Client: The target is an EthD domain-containing protein from Coniochaeta sp. 2T2.1: MASSTAPPRPDKIVCSVSLLKRNPAMTLEEFYHHWEHIHAPLVKPWAERFKFVSYLQVHTTEAHKGGEPIGPEAPGTFVLGEYDGVAVIEAPSFEVFAAAFKDEYYVNTIEPDEWRFVDKKVGVLRARGDSKKII

The starting minibinder is: MKPEEVMKRVDEEVEEGDKTPEPSQADYLEGLRVDLLRTIEEVEENEGDEEEREQAEKHVENLMKSIIFFVKKNGFSRESVLKIYEEASKEVQ

The two are predicted to dock like this:
Amino acid sequence: MASSTAPPRPDKIVCSVSLLKRNPAMTLEEFYHHWEHIHAPLVKPWAERFKFVSYLQVHTTEAHKGGEPIGPEAPGTFVLGEYDGVAVIEAPSFEVFAAAFKDEYYVNTIEPDEWRFVDKKVGVLRARGDSKKII
Amino acid sequence: MKPEEVMKRVDEEVEEGDKTPEPSQADYLEGLRVDLLRTIEEVEENEGDEEEREQAEKHVENLMKSIIFFVKKNGFSRESVLKIYEEASKEVQ
Repeated sequence: MASSTAPPRPDKIVCSVSLLKRNPAMTLEEFYHHWEHIHAPLVKPWAERFKFVSYLQVHTTEAHKGGEPIGPEAPGTFVLGEYDGVAVIEAPSFEVFAAAFKDEYYVNTIEPDEWRFVDKKVGVLRARGDSKKII
Repeated sequence: MKPEEVMKRVDEEVEEGDKTPEPSQADYLEGLRVDLLRTIEEVEENEGDEEEREQAEKHVENLMKSIIFFVKKNGFSRESVLKIYEEASKEVQ
């Protein structure tokens, strides 16, 4: 019954992956609280209006920053300890992303809220690509 | 919304603390207050659009819950939070 009433996944989608550092005024718990309970509800109607395919928050909590390896790891494996979260957003195209980030609601509401809980002065590490869903 | 109204809800849900926010924490609290005031205005401006009004009302509640969470977690005194909010109000005027 979890069979989806949601729209089918587009054949071609793109992905933006952003690694975030928290506002230094905040603890990790405060950062995740704001991100999930203030920011995400602001993002949701905007993401729906622009037909984003998904919005995923990865909370790299203290337990995950220094945890035991999940399995065998190659020499030189790096555990992401200096970042506090990963935002993964999928959309039909980068043109959709470009339009969404120019939108008045993003500029006046979402972007100002990003500055409240994300340390944007130290930068956001970003990767872009084509999204391929295997399962 | 006036500083006293925010502090009334804080008083109902949070035990009195004895800590003073650091400047960066005070900035964060002030930012949440600014967002709260703006969002309350949005509720009033969207009388004819039930969906937008409902979204704004949920955001008001989310902001208040987050202010309470932050004050409670850090043990801030009511006086120090009230002072921050009163000073921000004067600057807007």

Where do they meet?

Consultant: The binder's second and third helices cover a mostly helical target patch, with acidic Glu29 and Glu30, His33 and His34, nonpolar Ile38, Leu42 and Pro45, and Arg116. Every structure and outcome here is computed, not measured. Each mutant is compared with the parent, the best design so far.

Client: Binder Gln55 touches target Pro45 and hydrogen-bonds to Tyr105, while Phe69 rests on target Glu29, Glu30 and His33. What would you expect from Q55E/F69K?

Consultant: Probably much weaker binding. No reliable pose emerges. Lysine might suit the glutamates, but losing the ring or charging position 55 may cost more.

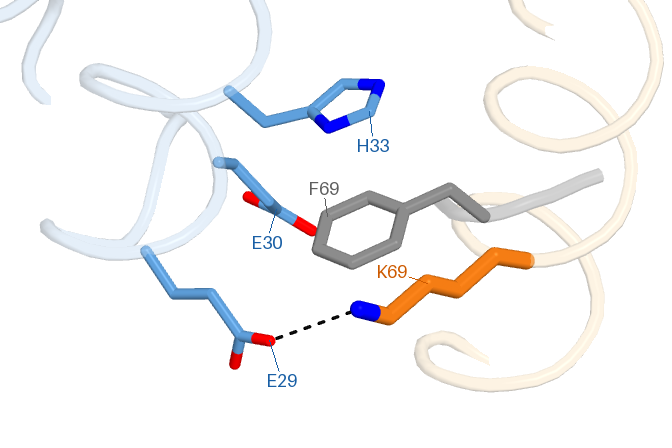
F69K beside target Glu29, Glu30 and His33, with the old side chain gray, the new orange and the target blue. These views use one predicted model apiece and draw its polar contacts as dashes; a bond that most other predictions lack is treated as absent in the text.

Client: Would Y28E/L63W/F69W disrupt binding? Besides Phe69, it replaces Leu63, on target Ile38, and Tyr28, which touches target Met26 and Arg116 and hydrogen-bonds to His34.

Consultant: Yes, severely, the predictions say. The binder's placement becomes uncertain, perhaps through losing tyrosine's ring or crowding by tryptophan.

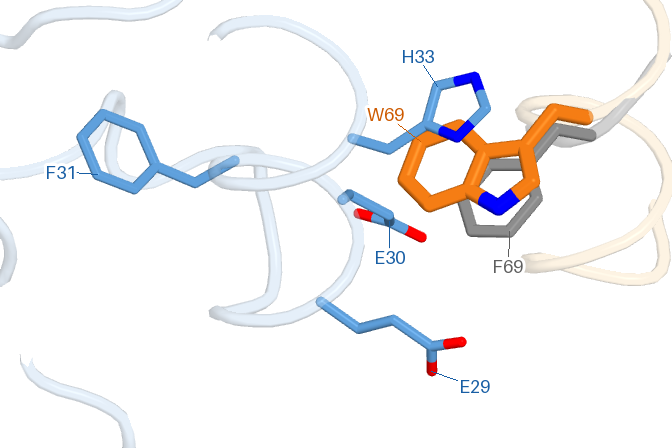
F69W overlaid on the parent's pose, near target Glu29, Glu30 and His33.

Client: Binder Leu32 grazes target His34, Ile38 and Arg116, Arg38 bonds to target Asn108's backbone, and Lys73 salt-bridges target Glu29. What's the verdict on L32F/R38A/K73L?

Consultant: Unfavourable, with far weaker predicted binding. There is no dependable pose. Removing two polar links may matter, but the edits can't be separated.

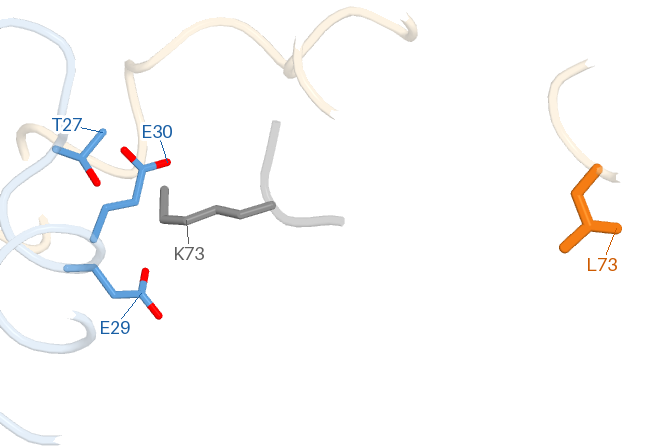
K73L overlaid on the parent's pose, near target Thr27, Glu29 and Glu30.

Client: Binder Ser24 brushes target Ala25, and Asn46, in a loop, makes no lasting contact. What should S24G/N46Y do?

Consultant: Probably strengthen binding greatly, so this becomes the parent. The contacts don't explain it: Gly24 still brushes Ala25, Tyr46 finds no steady partner, and binder Lys73 loses its bridge to target Glu29.

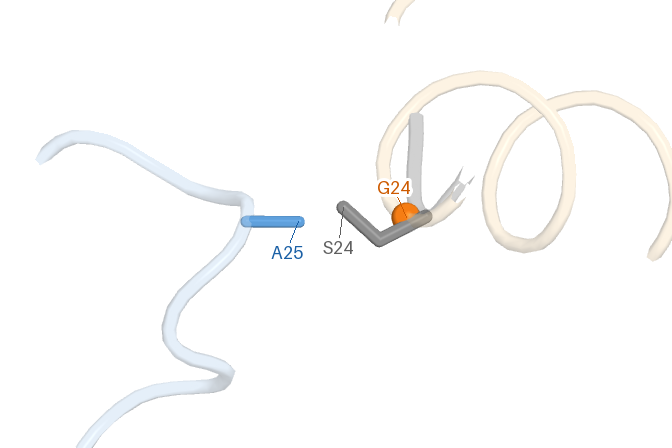
S24G beside target Ala25.

Client: Binder Gly31 hydrogen-bonds through its backbone to target Arg116. Would G31Y disrupt binding?

Consultant: Yes, badly, in the prediction. No convincing complex forms, probably because a large ring can't fit where the backbone approaches so closely.

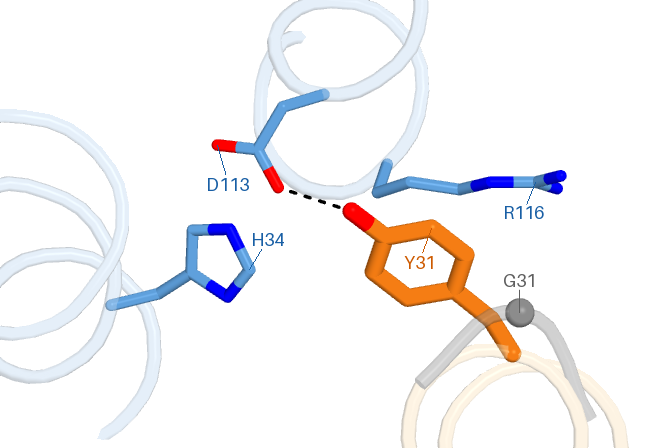
G31Y near target His34, Asp113 and Arg116.

Client: Binder Gln25 skims target Ala25, Phe69 covers the target's glutamates, and Lys73 now bonds to target Thr27 and Glu30. Your verdict on Q25N/F69A/K73D?

Consultant: Unfavourable: predicted binding falls steeply. The pose is unresolved. Plausibly alanine strips away packing while aspartate repels the glutamates.

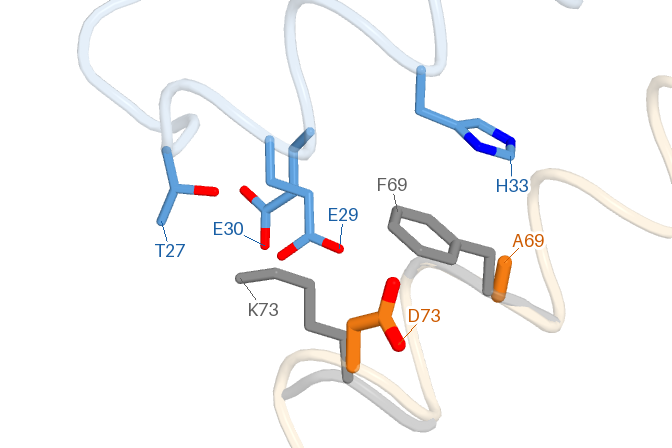
K73D and F69A overlaid on the parent's pose, near target Thr27, Glu29, Glu30 and His33.

Client: What do you expect from Q25I/D35E/S66Y? Besides Gln25, it replaces Asp35, salt-bridged to target Arg116, and Ser66, which bonds to target His33 and touches Ile38.

Consultant: Probably a large loss of binding. The binder finds no trustworthy position. A longer acid or a bulky tyrosine might fit poorly.

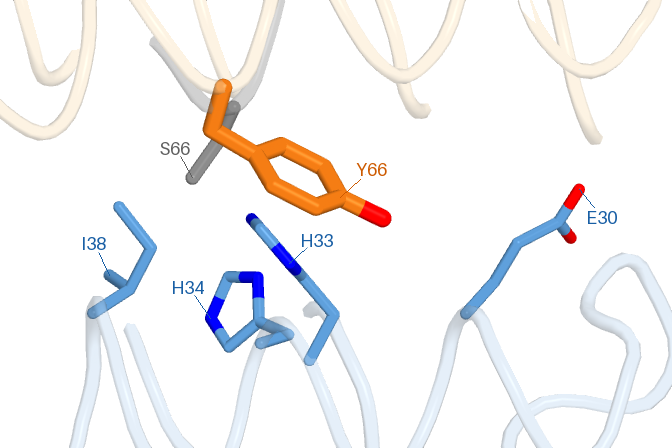
S66Y overlaid on the parent's pose, near target His33, His34 and Ile38.

Client: Would S66E alone, replacing that partner of target His33, disrupt binding?

Consultant: No, it enhances predicted binding and joins the parent. Glu66 keeps the His33 bond, lies against target His33, His34 and Ile38, and bonds to His34's backbone. Its longer polar reach seems to suit the histidines, although binder Asn62 loses a bond to target His37's backbone.

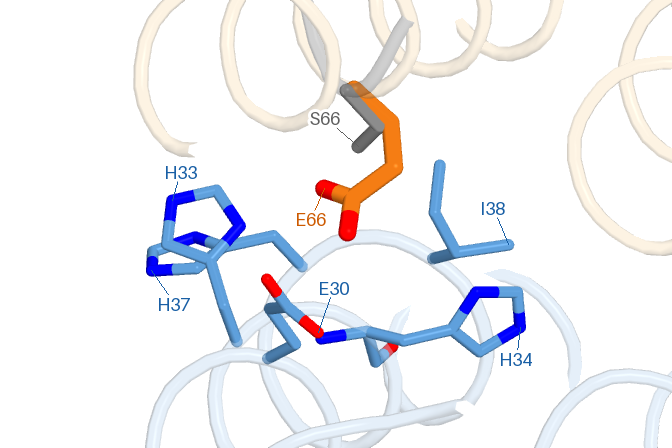
S66E among target His33, His34, His37 and Ile38.

Client: What's the verdict on L32Q/H59Q/E66Y? Binder Leu32 grazes target His34 and Arg116, His59 sits on target Leu42, and Glu66 holds the target's histidines.

Consultant: Unfavourable, with much weaker modelled binding. Gln32 stays marginal and Gln59 still meets Leu42. Tyr66 keeps the packing but trades the histidine bonds for one to target Glu30's backbone, a possible cause.

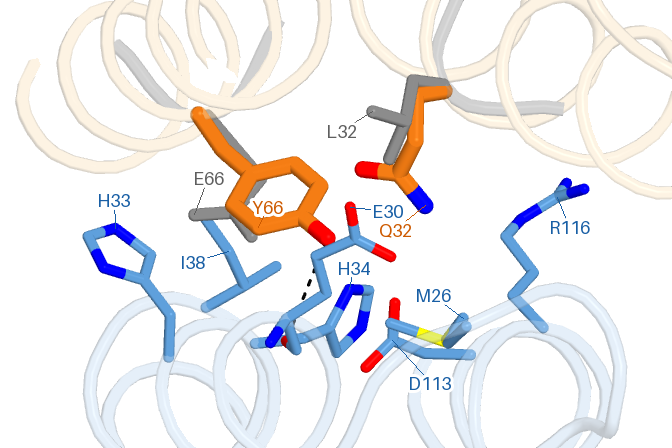
E66Y and L32Q near target Glu30, His33, His34 and Arg116.

Client: Binder Glu42 and Glu52 have no steady target partners. What would E42Q/E52L do, if anything?

Consultant: Probably nothing to binding, so the parent stays. Neither replacement engages the target, though binder Glu66 loses its bond to target His34's backbone.

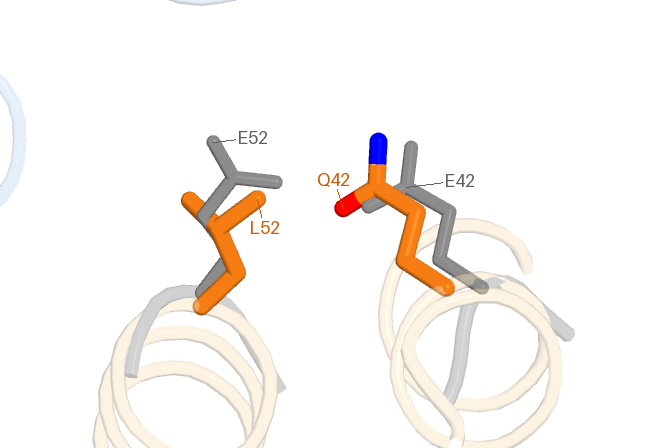
E42Q and E52L, with no target residue close enough to draw.

Client: Binder Asp18 and Arg33 also lack steady contacts. Would D18E/R33Q/E42Q disrupt binding?

Consultant: No, predicted binding improves, and all three carry forward. None gains a contact, and binder Gly31 loses its bond to target Arg116, so the reason is unclear.

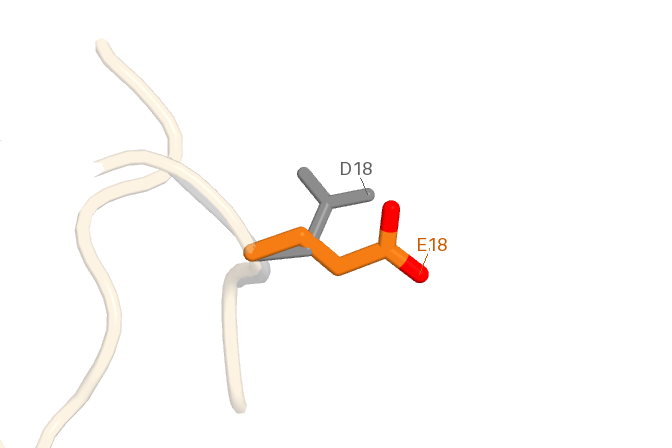
D18E, with no target residue close enough to draw.

Client: Binder Tyr28 lies on target Met26, His34 and Arg116, Leu63 on target Ile38, and Phe70 on target Glu30. Your verdict on Y28N/L63N/F70N?

Consultant: Unfavourable: computed binding drops sharply. The binder shifts, Asn28 meets target Ala25 and Arg116, and the other asparagines lose contact. Despite some new packing elsewhere, the Asp35 salt bridge and Glu66's bond to target His33 go. Small polar groups apparently can't replace these larger side chains together.

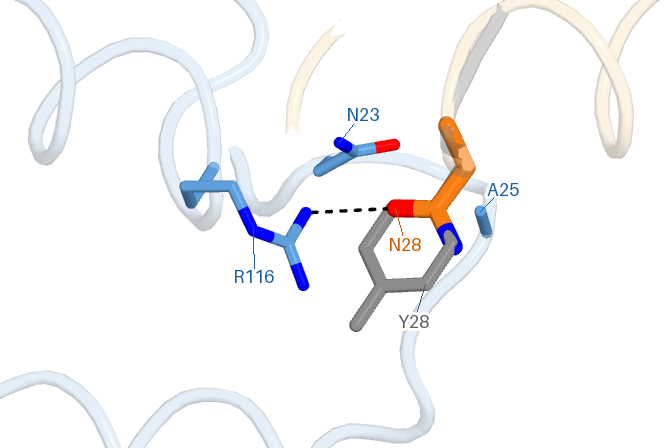
Y28N near target Asn23, Ala25 and Arg116, with the old binder overlaid on the new pose.

Client: What would you expect from Y28R alone, given that tyrosine's three partners?

Consultant: Probably far weaker binding. Arg28 keeps target Met26 and the His34 bond but leaves Arg116, perhaps through charge repulsion. Binder Glu66 and Lys73 also lose hydrogen bonds.

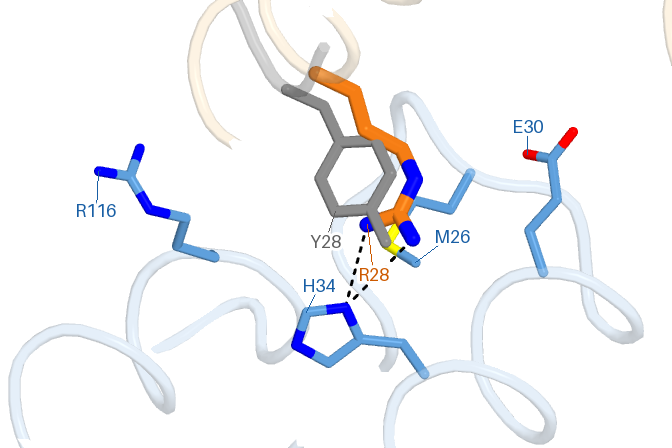
Y28R near target Met26, His34 and Arg116.

Client: Binder Leu63 leans on target Ile38. Would L63M disrupt binding?

Consultant: No, predicted binding looks undisturbed, and the parent stays. Methionine also meets Ile38, presumably offering a similar nonpolar surface.

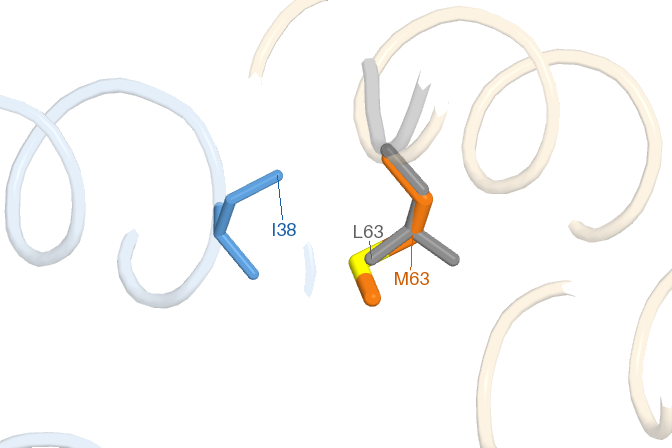
L63M beside target Ile38.

Client: Binder Gly24 brushes target Ala25, and Glu66 bonds to target His33 and His34. What's the verdict on G24S/E66S?

Consultant: Unfavourable, with weaker predicted binding. Ser24 rests on Ala25, and Ser66 keeps the His33 bond but loses His34. That fits glutamate's earlier benefit, though both reversions may contribute.

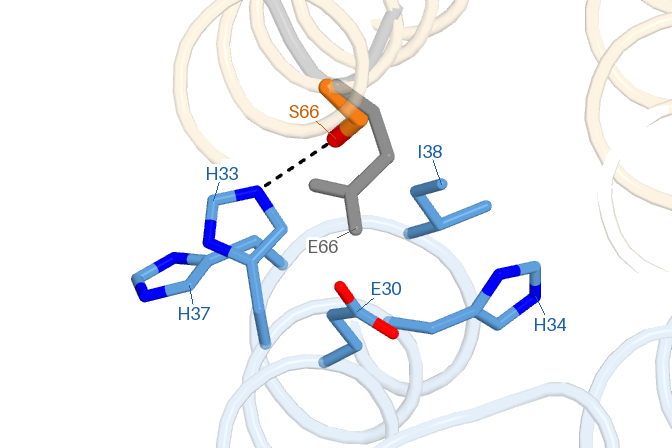
E66S among target His33, His34 and Ile38.

Client: Binder Gln25 skims target Ala25, and Phe69 covers target Glu29, Glu30 and His33. What should Q25V/F69Y do?

Consultant: Probably little to binding, so neither is kept. Val25 settles against Ala25, while Tyr69 retains only His33. A ring on that histidine may suffice.

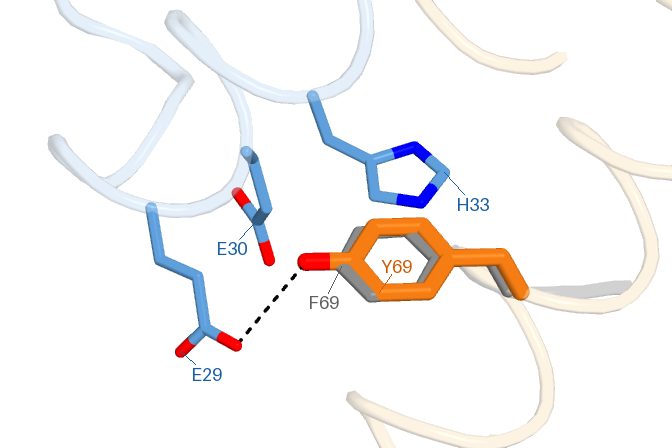
F69Y near target Glu29, Glu30 and His33.

Client: Would L63F, replacing the leucine on target Ile38, disrupt binding?

Consultant: No, modelled binding is about the same, and the parent stays. Phe63 keeps Ile38, and binder His59 gains target Pro41. This spot seems to accept several nonpolar shapes.

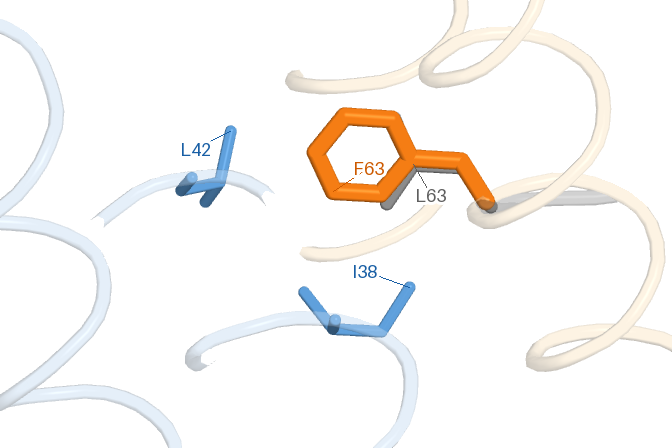
L63F near target Ile38 and Leu42.

Client: Which design is best overall, and what does this target want?

Consultant: The best carries D18E/S24G/R33Q/E42Q/N46Y/S66E, with a confidently modelled interface and far better predicted binding than the start: MKPEEVMKRVDEEVEEGEKTPEPGQADYLEGLQVDLLRTIEQVEEYEGDEEEREQAEKHVENLMKEIIFFVKKNGFSRESVLKIYEEASKEVQ

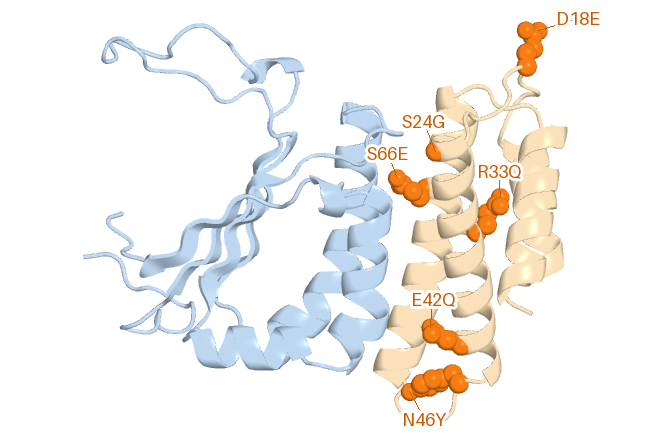
The final complex, with the target pale blue, the binder pale orange and the changed side chains as orange spheres.

Consultant: The predictions favor binder Tyr28 against target Met26, His34 and Arg116, glycine at 31, and glutamate at 66 for the target's histidines. Position 63 takes leucine, methionine or phenylalanine against target Ile38, and 69 takes phenylalanine or tyrosine over target His33.

Binder Asp35 pairs with target Arg116, Gln55 and His59 cover target Pro45 and Leu42, and Phe70, Lys73 and Asn74 meet the target's acidic patch, though none is changed alone. Two of the gains come from combined edits that the contacts don't explain.

The predictions argue against arginine at 28 and tyrosine at 31. Less certainly, since these come in combinations, they disfavor tyrosine at 66, removing the lysine at 73, and replacing the interface's rings with small or charged side chains.